Interviewer: The target is the bacterial RsbT co-antagonist protein RsbRD N-terminal domain-containing protein, and the binder is a nanobody.

Target sequence: MTGAGVGSAQLTGALAARKDAIVRAWLARTLETYPEGTARFLDKERDPFRNPVGQGLKEALPALFDELLGAMDPGRLAPLLDGIVRIRAVQDFSPSQAVAFVFLLKQVIRHELRRPPHPALSPSGGEDEGEGAMDLGALDGRIDEMALLAFDLFMRCREQMFTIKADEARRRTSLLERMQERS

Starting nanobody, numbered straight along the chain: QVQLQESGGGLVQAGGSLRLSCAASGRTSSGSIMGWFRQAPGKEREFVAAIIGDGDLTYDADSVKGRFAISRDNAKNTVYLQMNSLKPEDTAVYYCAAGRSFLLRQRPSGYAYWGQGTQVTVSS

Folding the sequences together gives this model.
């Protein structure tokens, strides 16, 4: 009956218990990475058909947080991150602007855990054996891995856009070359 | 626990094509990175290609870029390696692998499960 929180590392259990607060703060910080007017619309418009981007963020961030504390399965992470960064790839985001929201989670977590002693320093050597337990350093490493995966997804989308533009330019050049040959 | 079985290897002339298949069984849907490696006699296993998720991301070794393509059929739980413009230096035993490490996706140590391998021989 007392398995909840006991089967997890002290940090993992503490973060799981605070999930709603962390994800809400993370969403707020993520919205700040958008232009002001866009951020207000994404936050306020509740109709998912009028605001699929905002709804997608509200669904993806809790799921990403669950993976952070769980298996960190790249196959589950990739579609969640892609839903966010693909949109940013077609908006005028730089690569760093597009993925910065992932790193904001480090600050959000630390703000929520501001109380000493560090829950991340769980019983020394006991429950942080690397299975499902971790300290803040290991958690940061997972967030870094998530950000690197997001970067690759963003760049794949940008590469696809560049390929389309290059193919269009090549077709126009080929046509002009054929017209010049006739002249 | 995951079991991987390669097929589709064989003898082919230079410039030819082959398609390798890797059927996965067990709880493989949670193995999120699938990779192909190859090993020529006397050499270490070498990364060839990897695919993440439903095919959202693929990675190819420089030596095969533009010639090989990894793909996935999730309904059949099968990963493919399409090999075109084959060269004699592509001759090796090809292994399918499954793992979860994004950072080690190009290293054998990033993969927990391996098939038995299938021989590909490219004659000149």
């Amino acid at each position: 009956m007392t398995g909840a929180g006991v089967g997890s590392a002290q940090l993992t259990g503490a973060l799981a218990a605070r999930k709603d607060a962390i994800v809400r703060a993370w969403l707020a910080r993520t919205l700040e990475t958008y232009p002001e007017g866009t951020a207000r619309f994404l936050d306020k418009e509740r109709d998912p058909f009028r605001n699929p981007v905002g709804q997608g963020l509200k669904e993806a961030l809790p799921a990403l947080f669950d993976e952070l504390l769980g298996a960190m399965d790249p196959g589950r992470l990739a579609p969640l991150l892609d839903g966010i960064v693909r949109i940013r790839a077609v908006q005028d985001f730089s690569p760093s602007q597009a993925v910065a929201f992932v790193f904001l989670l480090k600050q959000v977590i630390r703000h929520e855990l501001r109380r000493p002693p560090h829950p991340a320093l769980s019983p020394s050597g006991g429950e942080d054996e690397g299975e499902g337990a971790m300290d803040l350093g290991a958690l940061d490493g997972r967030i870094d891995e998530m950000a690197l995966l997001a970067f690759d997804l963003f760049m794949r989308c940008r590469e696809q856009m560049f390929t389309i533009k290059a193919d269009e330019a090549r077709r126009r050049t080929s046509l002009l070359e054929r017209m010049q040959e006739r002249s | 626990q995951v079991q991987l079985q390669e097929s589709g290897g064989g003898l082919v002339q230079a410039g030819g094509s082959l398609r390798l298949s890797c059927a996965a069984s067990g709880r493989t849907s949670s193995g999120s990175i699938m990779g192909w490696f190859r090993q020529a006699p006397g050499k270490e296993r070498e990364f060839v290609a990897a695919i993440i998720g439903d095919g959202d991301l693929t990675y190819d070794a420089d030596s095969v870029k533009g010639r090989f393509a990894i793909s996935r059929d999730n309904a059949k739980n099968t990963v493919y390696l399409q090999m075109n413009s084959l060269k004699p230096e592509d001759t090796a035993v090809y292994y399918c692998a499954a793992g979860r490490s994004f950072l080690l996706r190009q290293r054998p140590s990033g993969y927990a499960y391996w098939g038995q391998g299938t021989q590909v021989t490219v004659s000149s």

Designer: The structures here are modelled, and every verdict on binding is a computed prediction drawn from the modelled interface, not a measurement.

Interviewer: Take the first mutant, Thr58Ile/Tyr59Arg/Phe102Tyr, with two swaps in CDR2 and one in CDR3. What does it do to the strength of the complex?

Designer: It is predicted to weaken it severely, so the baseline stays as it is. In the baseline, the binder's Thr58 makes a backbone hydrogen bond to the target's Arg156, Tyr59 hydrogen-bonds to and packs against the target's Asp152, and Phe102 packs on the target's Glu145, Leu148 and Leu149. The model can't place the three replacements reliably, so their new contacts are unknown. One likely problem is that Phe102Tyr brings a polar hydroxyl to a greasy spot, but the three swaps can't be separated.

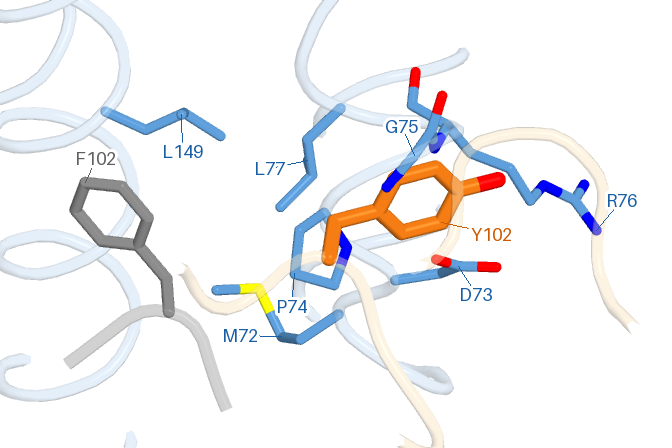
Close-up of Phe102Tyr laid onto the earlier design's pose, with the old side chain gray, the new one orange and target residues including Asp73, Pro74, Gly75 and Leu149 blue. These views use one predicted model apiece and draw its polar contacts as dashes; some don't hold up in repeat predictions, and the text doesn't count them.

Interviewer: True or false: Thr58Trp/Leu103Gln, one swap in CDR2 and one in CDR3, would outperform the baseline in binding the target.

Designer: False; the two are predicted to tie, and the baseline stays. Trp58 keeps the backbone hydrogen bond to the target's Arg156 and adds packing on it. Leu103 rests on the target's Glu145, while Gln103 rests on Leu148 instead. Phe102 loses its packing on Glu145, and the binder's Asp56 gains some on Ala78. Gains and losses probably offset each other.

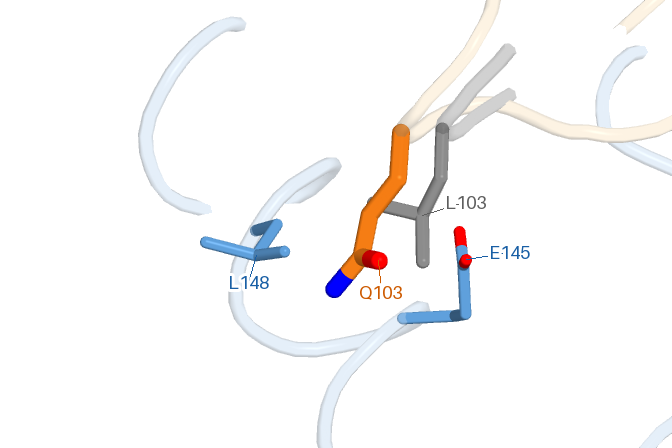
Close-up of Leu103Gln near the target's Glu145 and Leu148.

Interviewer: Next is Asp56Leu/Arg100Lys, in CDR2 and CDR3. How does it stack up against the baseline?

Designer: Ahead of it, by prediction, so both swaps carry forward into a new baseline. Asp56 has no steady contact with the target, whereas Leu56 packs on the target's Ala78, Pro79, Asp82 and Leu153. Position 100 changes little: Arg100 grazes Ala71, Met72 and Pro74, and Lys100 grazes only the last two. The likelier source of the gain is a greasy side chain meeting a largely greasy patch, though the swaps arrive together and neither is proven alone.

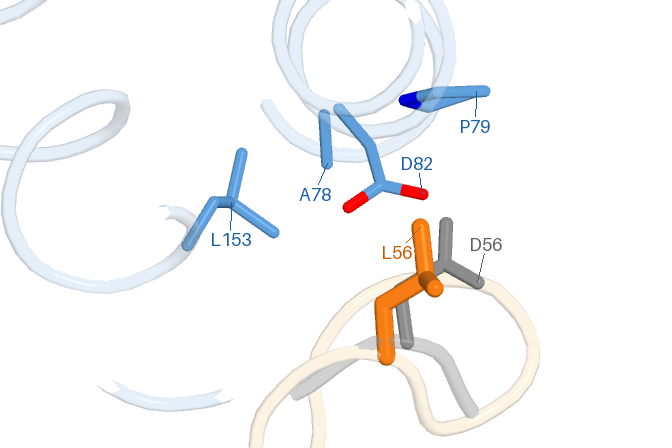
Close-up of Asp56Leu beside the target's Ala78, Pro79, Asp82 and Leu153.

Interviewer: I'm tempted to drop Leu57Met/Leu103Ser from the panel. Would that mean missing a better binder?

Designer: No, it is expected to bind about the same, and the baseline holds. In CDR2, Met57 covers the same target residues as Leu57: Asp152, Leu153 and Arg156. Both side chains are greasy and of similar size, which probably explains the easy exchange. In CDR3, Ser103 trades leucine's packing on the target's Glu145 for hydrogen bonds to it. Nearby, Lys100 gains a salt bridge with the target's Asp73, and Phe102 shifts its packing from Glu145 to Asp152.

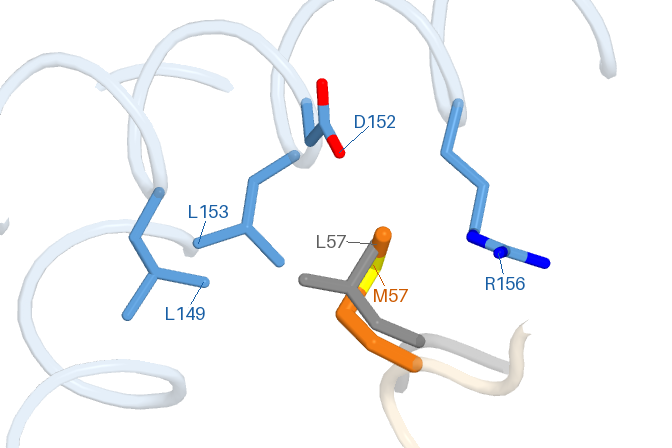
Close-up of Leu57Met near the target's Leu149, Asp152, Leu153 and Arg156.

Interviewer: Could Thr58Val/Tyr59Gly, two neighbours in CDR2, weaken the interaction with the target?

Designer: Yes, a large loss is predicted, and the baseline stays. Residue 58 has no steady contact in this baseline, with either threonine or valine. Tyr59 is different: it hydrogen-bonds to the target's Asp152 and packs on it, and Gly59 does neither. Glycine has no side chain to reach with, so Tyr59Gly is the probable culprit, although it isn't tested alone.

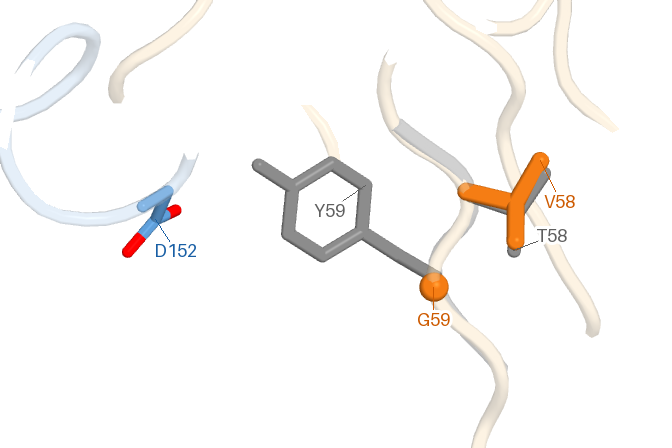
Close-up of Thr58Val and Tyr59Gly near the target's Asp152.

Interviewer: What does Gly53Ser/Arg105Lys, in CDR2 and CDR3, do to the strength of the complex?

Designer: Nothing notable, according to the prediction, so the baseline is unchanged. Gly53 only brushes the target's Gly75, while the Ser53 side chain hydrogen-bonds to that residue's backbone. Against that, Arg105 has a salt bridge with the target's Asp152, and Lys105 keeps just a light touch there despite having the same charge. Lys100 also picks up a salt bridge with Asp73, and Phe102 packs on Asp152. The new contacts may be making up for the lost one.

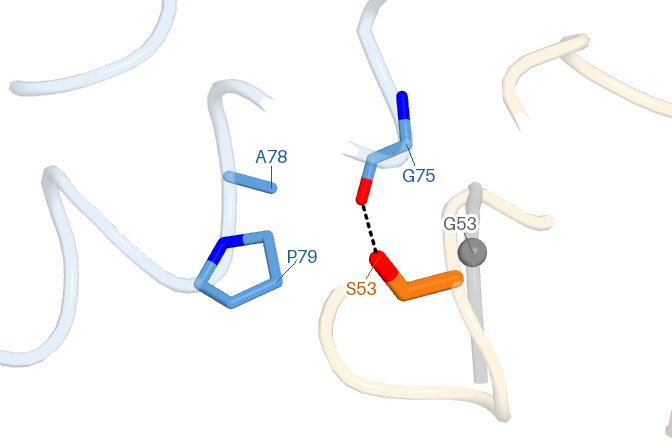
Close-up of Gly53Ser near the target's Gly75, Ala78 and Pro79.

Interviewer: True or false: Ile52Val/Ser101His, again in CDR2 and CDR3, would outperform the baseline.

Designer: False; a tie is predicted, and the baseline remains. Val52 still packs on the target's Pro74, as Ile52 does, presumably because it is just a slightly smaller greasy side chain. Ser101 lightly touches the target's Glu145, and His101 has no steady contact. Leu103 gains packing on Leu148.

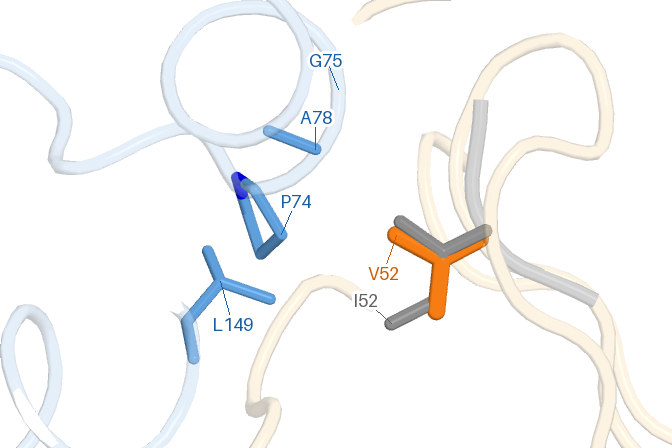
Close-up of Ile52Val near the target's Pro74, Gly75, Ala78 and Leu149.

Interviewer: How does Phe102Trp/Arg105Ile, both in CDR3, stack up against the baseline?

Designer: Behind it, by prediction, and it isn't adopted. Trp102 still packs on the target's Leu148 and Leu149 and reaches Pro74, but it gives up phenylalanine's packing on Glu145 and its backbone hydrogen bond there. Arg105 holds the target's Asp152 in a salt bridge, and Ile105 has no steady contact. An uncharged isoleucine can't replace that salt bridge, which probably contributes to the loss, but the share due to each swap is unknown.

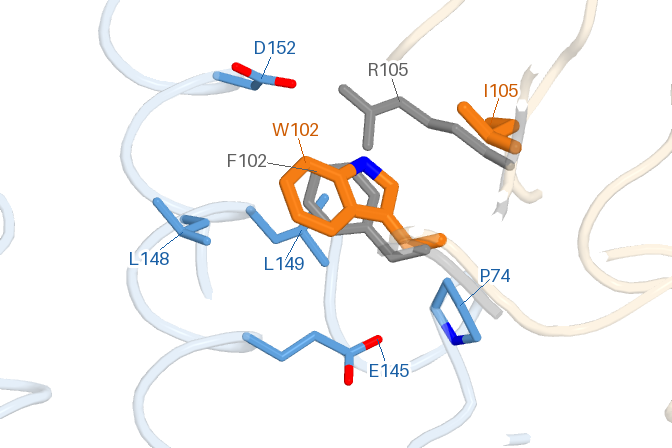
Close-up of Phe102Trp and Arg105Ile near the target's Pro74, Glu145, Leu148, Leu149 and Asp152.

Interviewer: Suppose I drop Tyr59Gln/Phe102Arg from the panel. Am I losing a better binder?

Designer: No, drop it; binding is predicted to fall sharply, and the baseline stands. Tyr59 gives up its place at the target's Asp152, and Phe102 its place on Glu145, Leu148 and Leu149. Neither replacement can be positioned with confidence. A charged arginine probably suits the two leucines poorly, but this pair doesn't show which swap costs more.

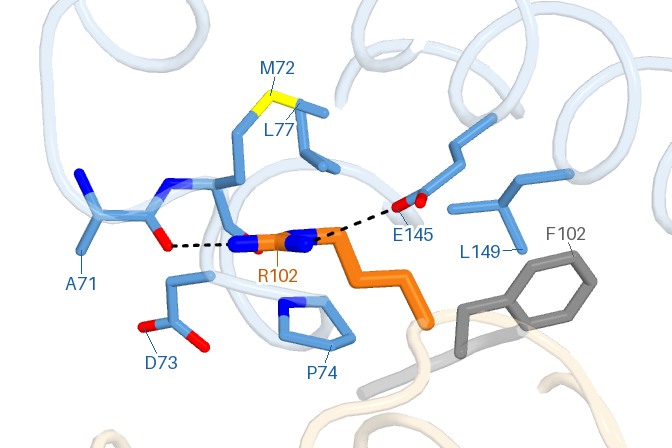
Close-up of Phe102Arg near target residues including Asp73, Pro74, Glu145 and Leu149.

Interviewer: Phe102Arg also comes paired with Ser29Arg, in CDR1. Could that mutant weaken the interaction?

Designer: Yes, again by a large predicted margin, so nothing carries forward. Ser29 makes only slight contact with the target's Asp73, so there is little there to lose, while Phe102 gives up the same packing as before. The model places neither arginine reliably. Phe102Arg is the swap shared by two poor mutants, which casts suspicion on it without isolating it.

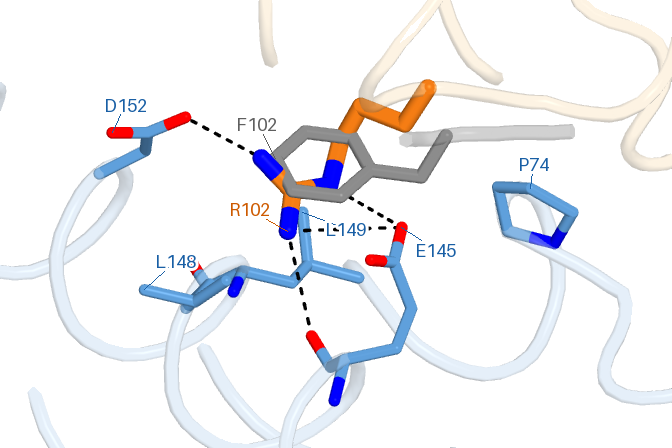
Close-up of Phe102Arg, from the mutant with Ser29Arg, near the target's Pro74, Glu145, Leu148, Leu149 and Asp152.

Interviewer: What does Leu104Gln/Gln106Ser/Arg107Lys, all in CDR3, do to the strength of the complex?

Designer: It is predicted to strengthen it, and all three swaps join the baseline. The contacts don't explain why: none of these positions has steady contact with the target before or after. The gain belongs to the trio, with no basis for crediting one member.

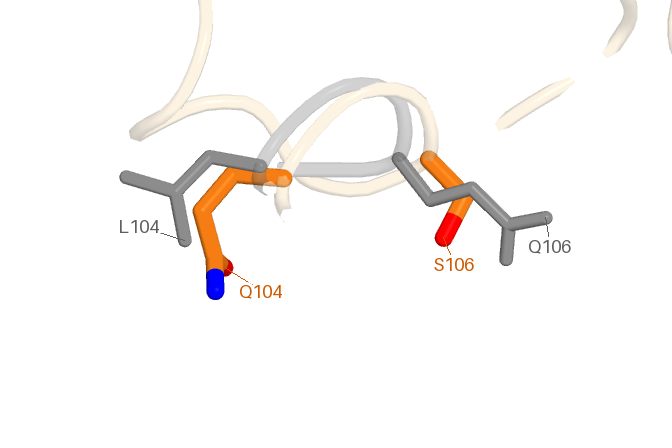
Close-up of Leu104Gln and Gln106Ser, with no target residue close enough to be drawn.

Interviewer: True or false: Gly53Ala/Ser101Arg/Ala112Asp, one swap in CDR2 and two in CDR3, would outperform this new baseline.

Designer: False; they are predicted to tie, and the baseline stays. Ala53 packs on the target's Pro79, where Gly53 only skims Gly75. Arg101 lightly touches Glu145, and residue 112 is out of contact either way. Elsewhere, the binder's Gly31 and Phe102 gain backbone hydrogen bonds to Gly75 and Glu145, and Leu103 packs on Leu148, but Ser32 loses its hydrogen bond to the target's Asp73. The changes may simply balance.

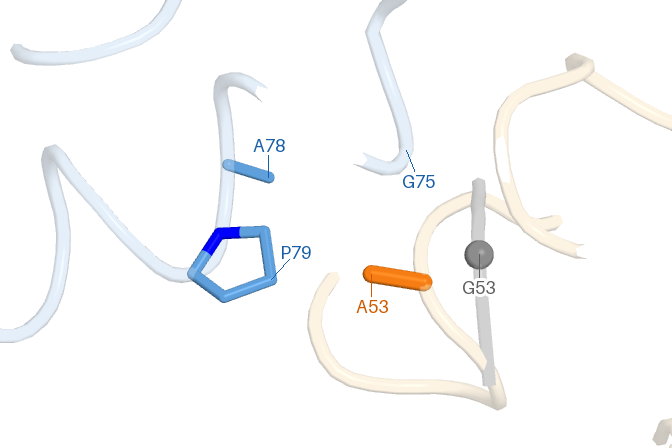
Close-up of Gly53Ala, from the mutant with Ser101Arg and Ala112Asp, near the target's Gly75, Ala78 and Pro79.

Interviewer: And Gly53Ala/Ser101Arg without the change at 112? How does it compare with the baseline?

Designer: Roughly level, by prediction, so the baseline is kept. Ala53 again packs on the target's Pro79, and Arg101 again just touches Glu145. Lys100 gains a salt bridge with Asp73, while Ser32 loses its hydrogen bond to that residue and Leu56 loses its backbone hydrogen bond to Arg156. Since the mutants with and without Ala112Asp both tie the baseline, that swap seems to matter little here.

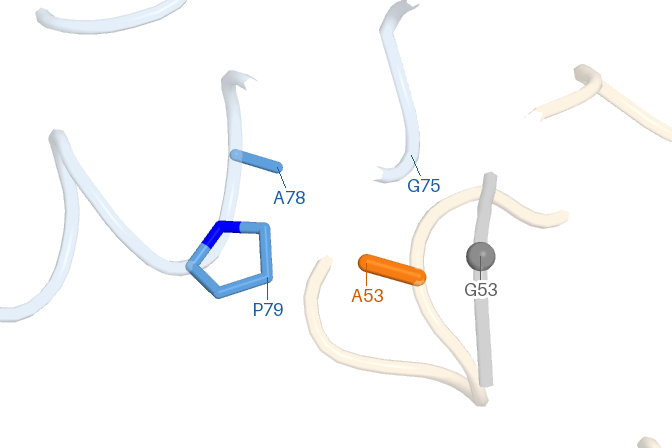
Close-up of Gly53Ala, from the mutant with Ser101Arg alone, near the target's Gly75, Ala78 and Pro79.

Interviewer: Would leaving out Gly55Asn/Leu56Pro/Leu57Ile, three neighbours in CDR2, mean missing a better binder?

Designer: No, leave it out; binding is predicted to decline, and the baseline stays. Asn55 gains a backbone hydrogen bond to the target's Arg156. Pro56 keeps Leu56's backbone hydrogen bond to Arg156 but loses its packing on Ala78, Pro79 and Asp82. Ile57 still packs on Asp152 and Leu153, though no longer on Arg156. The lost greasy packing at 56 is a plausible cause, but the three swaps come together.

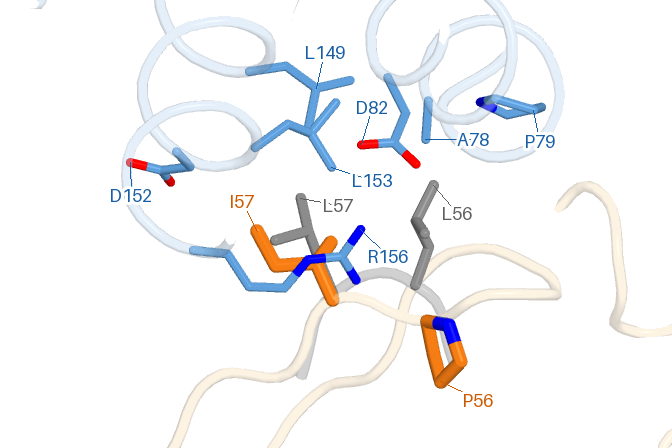
Close-up of Leu56Pro and Leu57Ile near target residues including Ala78, Pro79, Asp82, Asp152 and Arg156.

Interviewer: Could Leu57Tyr/Tyr59Val/Arg105Met weaken the interaction?

Designer: Yes, heavily, by prediction, so the baseline is untouched. Tyr57 gains a hydrogen bond to the target's Asp152 but loses packing on Leu153. Val59 and Met105 have no steady contact, which removes both Tyr59's hydrogen bond and Arg105's salt bridge to Asp152. Neither valine nor methionine has a polar side chain to replace them, a likely reason for the drop.

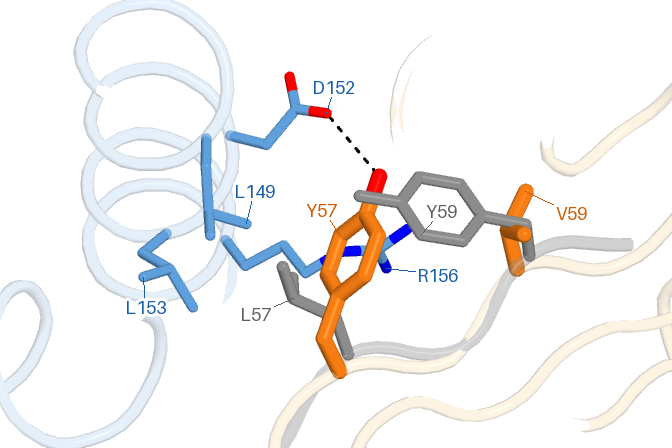
Close-up of Leu57Tyr and Tyr59Val near the target's Leu149, Asp152, Leu153 and Arg156.

Interviewer: What about Ile52Tyr/Phe102Asp/Leu103Phe, with one swap in CDR2 and two in CDR3?

Designer: It is predicted to weaken the complex severely, and the baseline stays. Ile52 packs on the target's Pro74, Phe102 on Glu145, Leu148 and Leu149, and Leu103 on Glu145. None of the replacements has a dependable placement. Asp102 puts a negative charge where the target offers leucines and the also negative Glu145, a probable liability, though the other swaps may contribute.

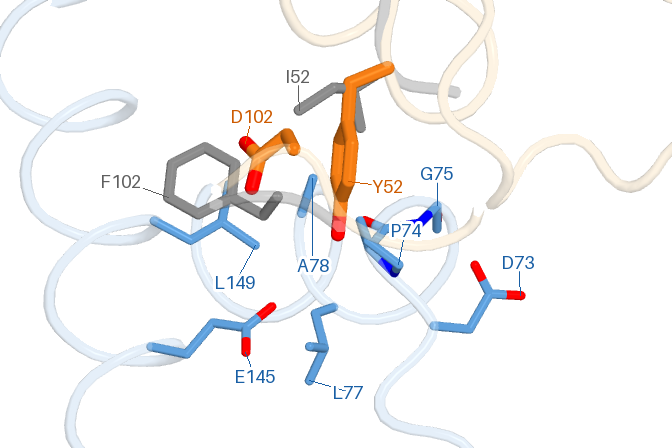
Close-up of Ile52Tyr and Phe102Asp laid onto the earlier design's pose, near target residues including Pro74, Gly75, Glu145 and Leu149.

Interviewer: True or false: Lys100Arg/Ala112Asp, both in CDR3, would outperform the baseline.

Designer: False; the prediction is a tie, and the baseline is kept. Lys100 skims the target's Pro74, and Arg100 skims Pro74 and Ala71. Residue 112 stays out of contact. Both swaps leave the main contacts alone, and lysine and arginine share a positive charge, so little change is unsurprising.

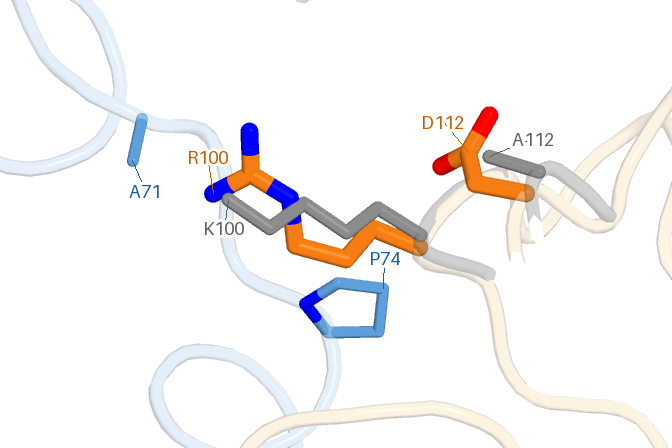
Close-up of Lys100Arg and Ala112Asp near the target's Ala71 and Pro74.

Interviewer: So which design finishes as the best?

Designer: The baseline carrying Asp56Leu/Arg100Lys and Leu104Gln/Gln106Ser/Arg107Lys. It is predicted to bind far better than the starting nanobody, with moderate confidence in the modelled interface.

Final nanobody: QVQLQESGGGLVQAGGSLRLSCAASGRTSSGSIMGWFRQAPGKEREFVAAIIGDGLLTYDADSVKGRFAISRDNAKNTVYLQMNSLKPEDTAVYYCAAGKSFLQRSKPSGYAYWGQGTQVTVSS

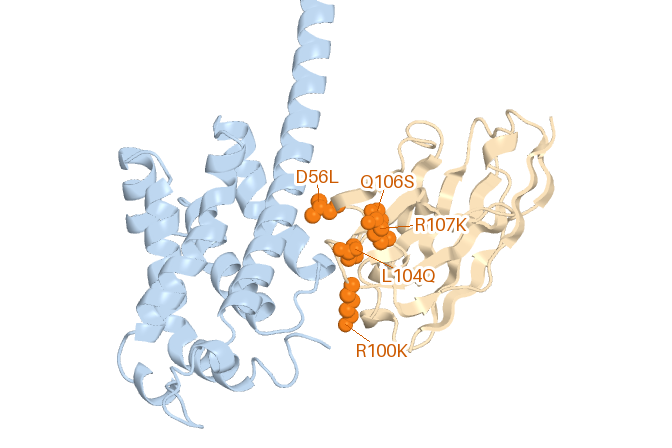
The whole final complex, with the target pale blue, the binder pale orange and the side chains that differ from the start shown as orange spheres.

Interviewer: What does this target want from a binder?

Designer: The predictions favor greasy side chains on the binder where the target is greasy. Phe102 sits on Leu148 and Leu149, and every mutant that changes it is predicted to be worse, always alongside other swaps. Keep it, and above all avoid a charge there. Leucine at 56 suits Ala78 and Pro79. Position 57 accepts leucine or methionine, and position 52 accepts isoleucine or valine, both facing Pro74 in the latter case.

The target's Asp152 wants polar partners. Keep Tyr59: arginine, glycine, glutamine and valine all appear in severely weakened mutants, though never alone. At 105, favor a positive charge. Arginine makes the salt bridge and lysine appears in a mutant that ties, while isoleucine and methionine appear only in weaker ones.

Other positions are more forgiving. Residue 53 tolerates serine or alanine, and 103 tolerates glutamine or serine, each in a mutant that ties. The swaps at 104, 106 and 107 are worth keeping as a set, with the caution that their predicted benefit has no visible explanation at the interface.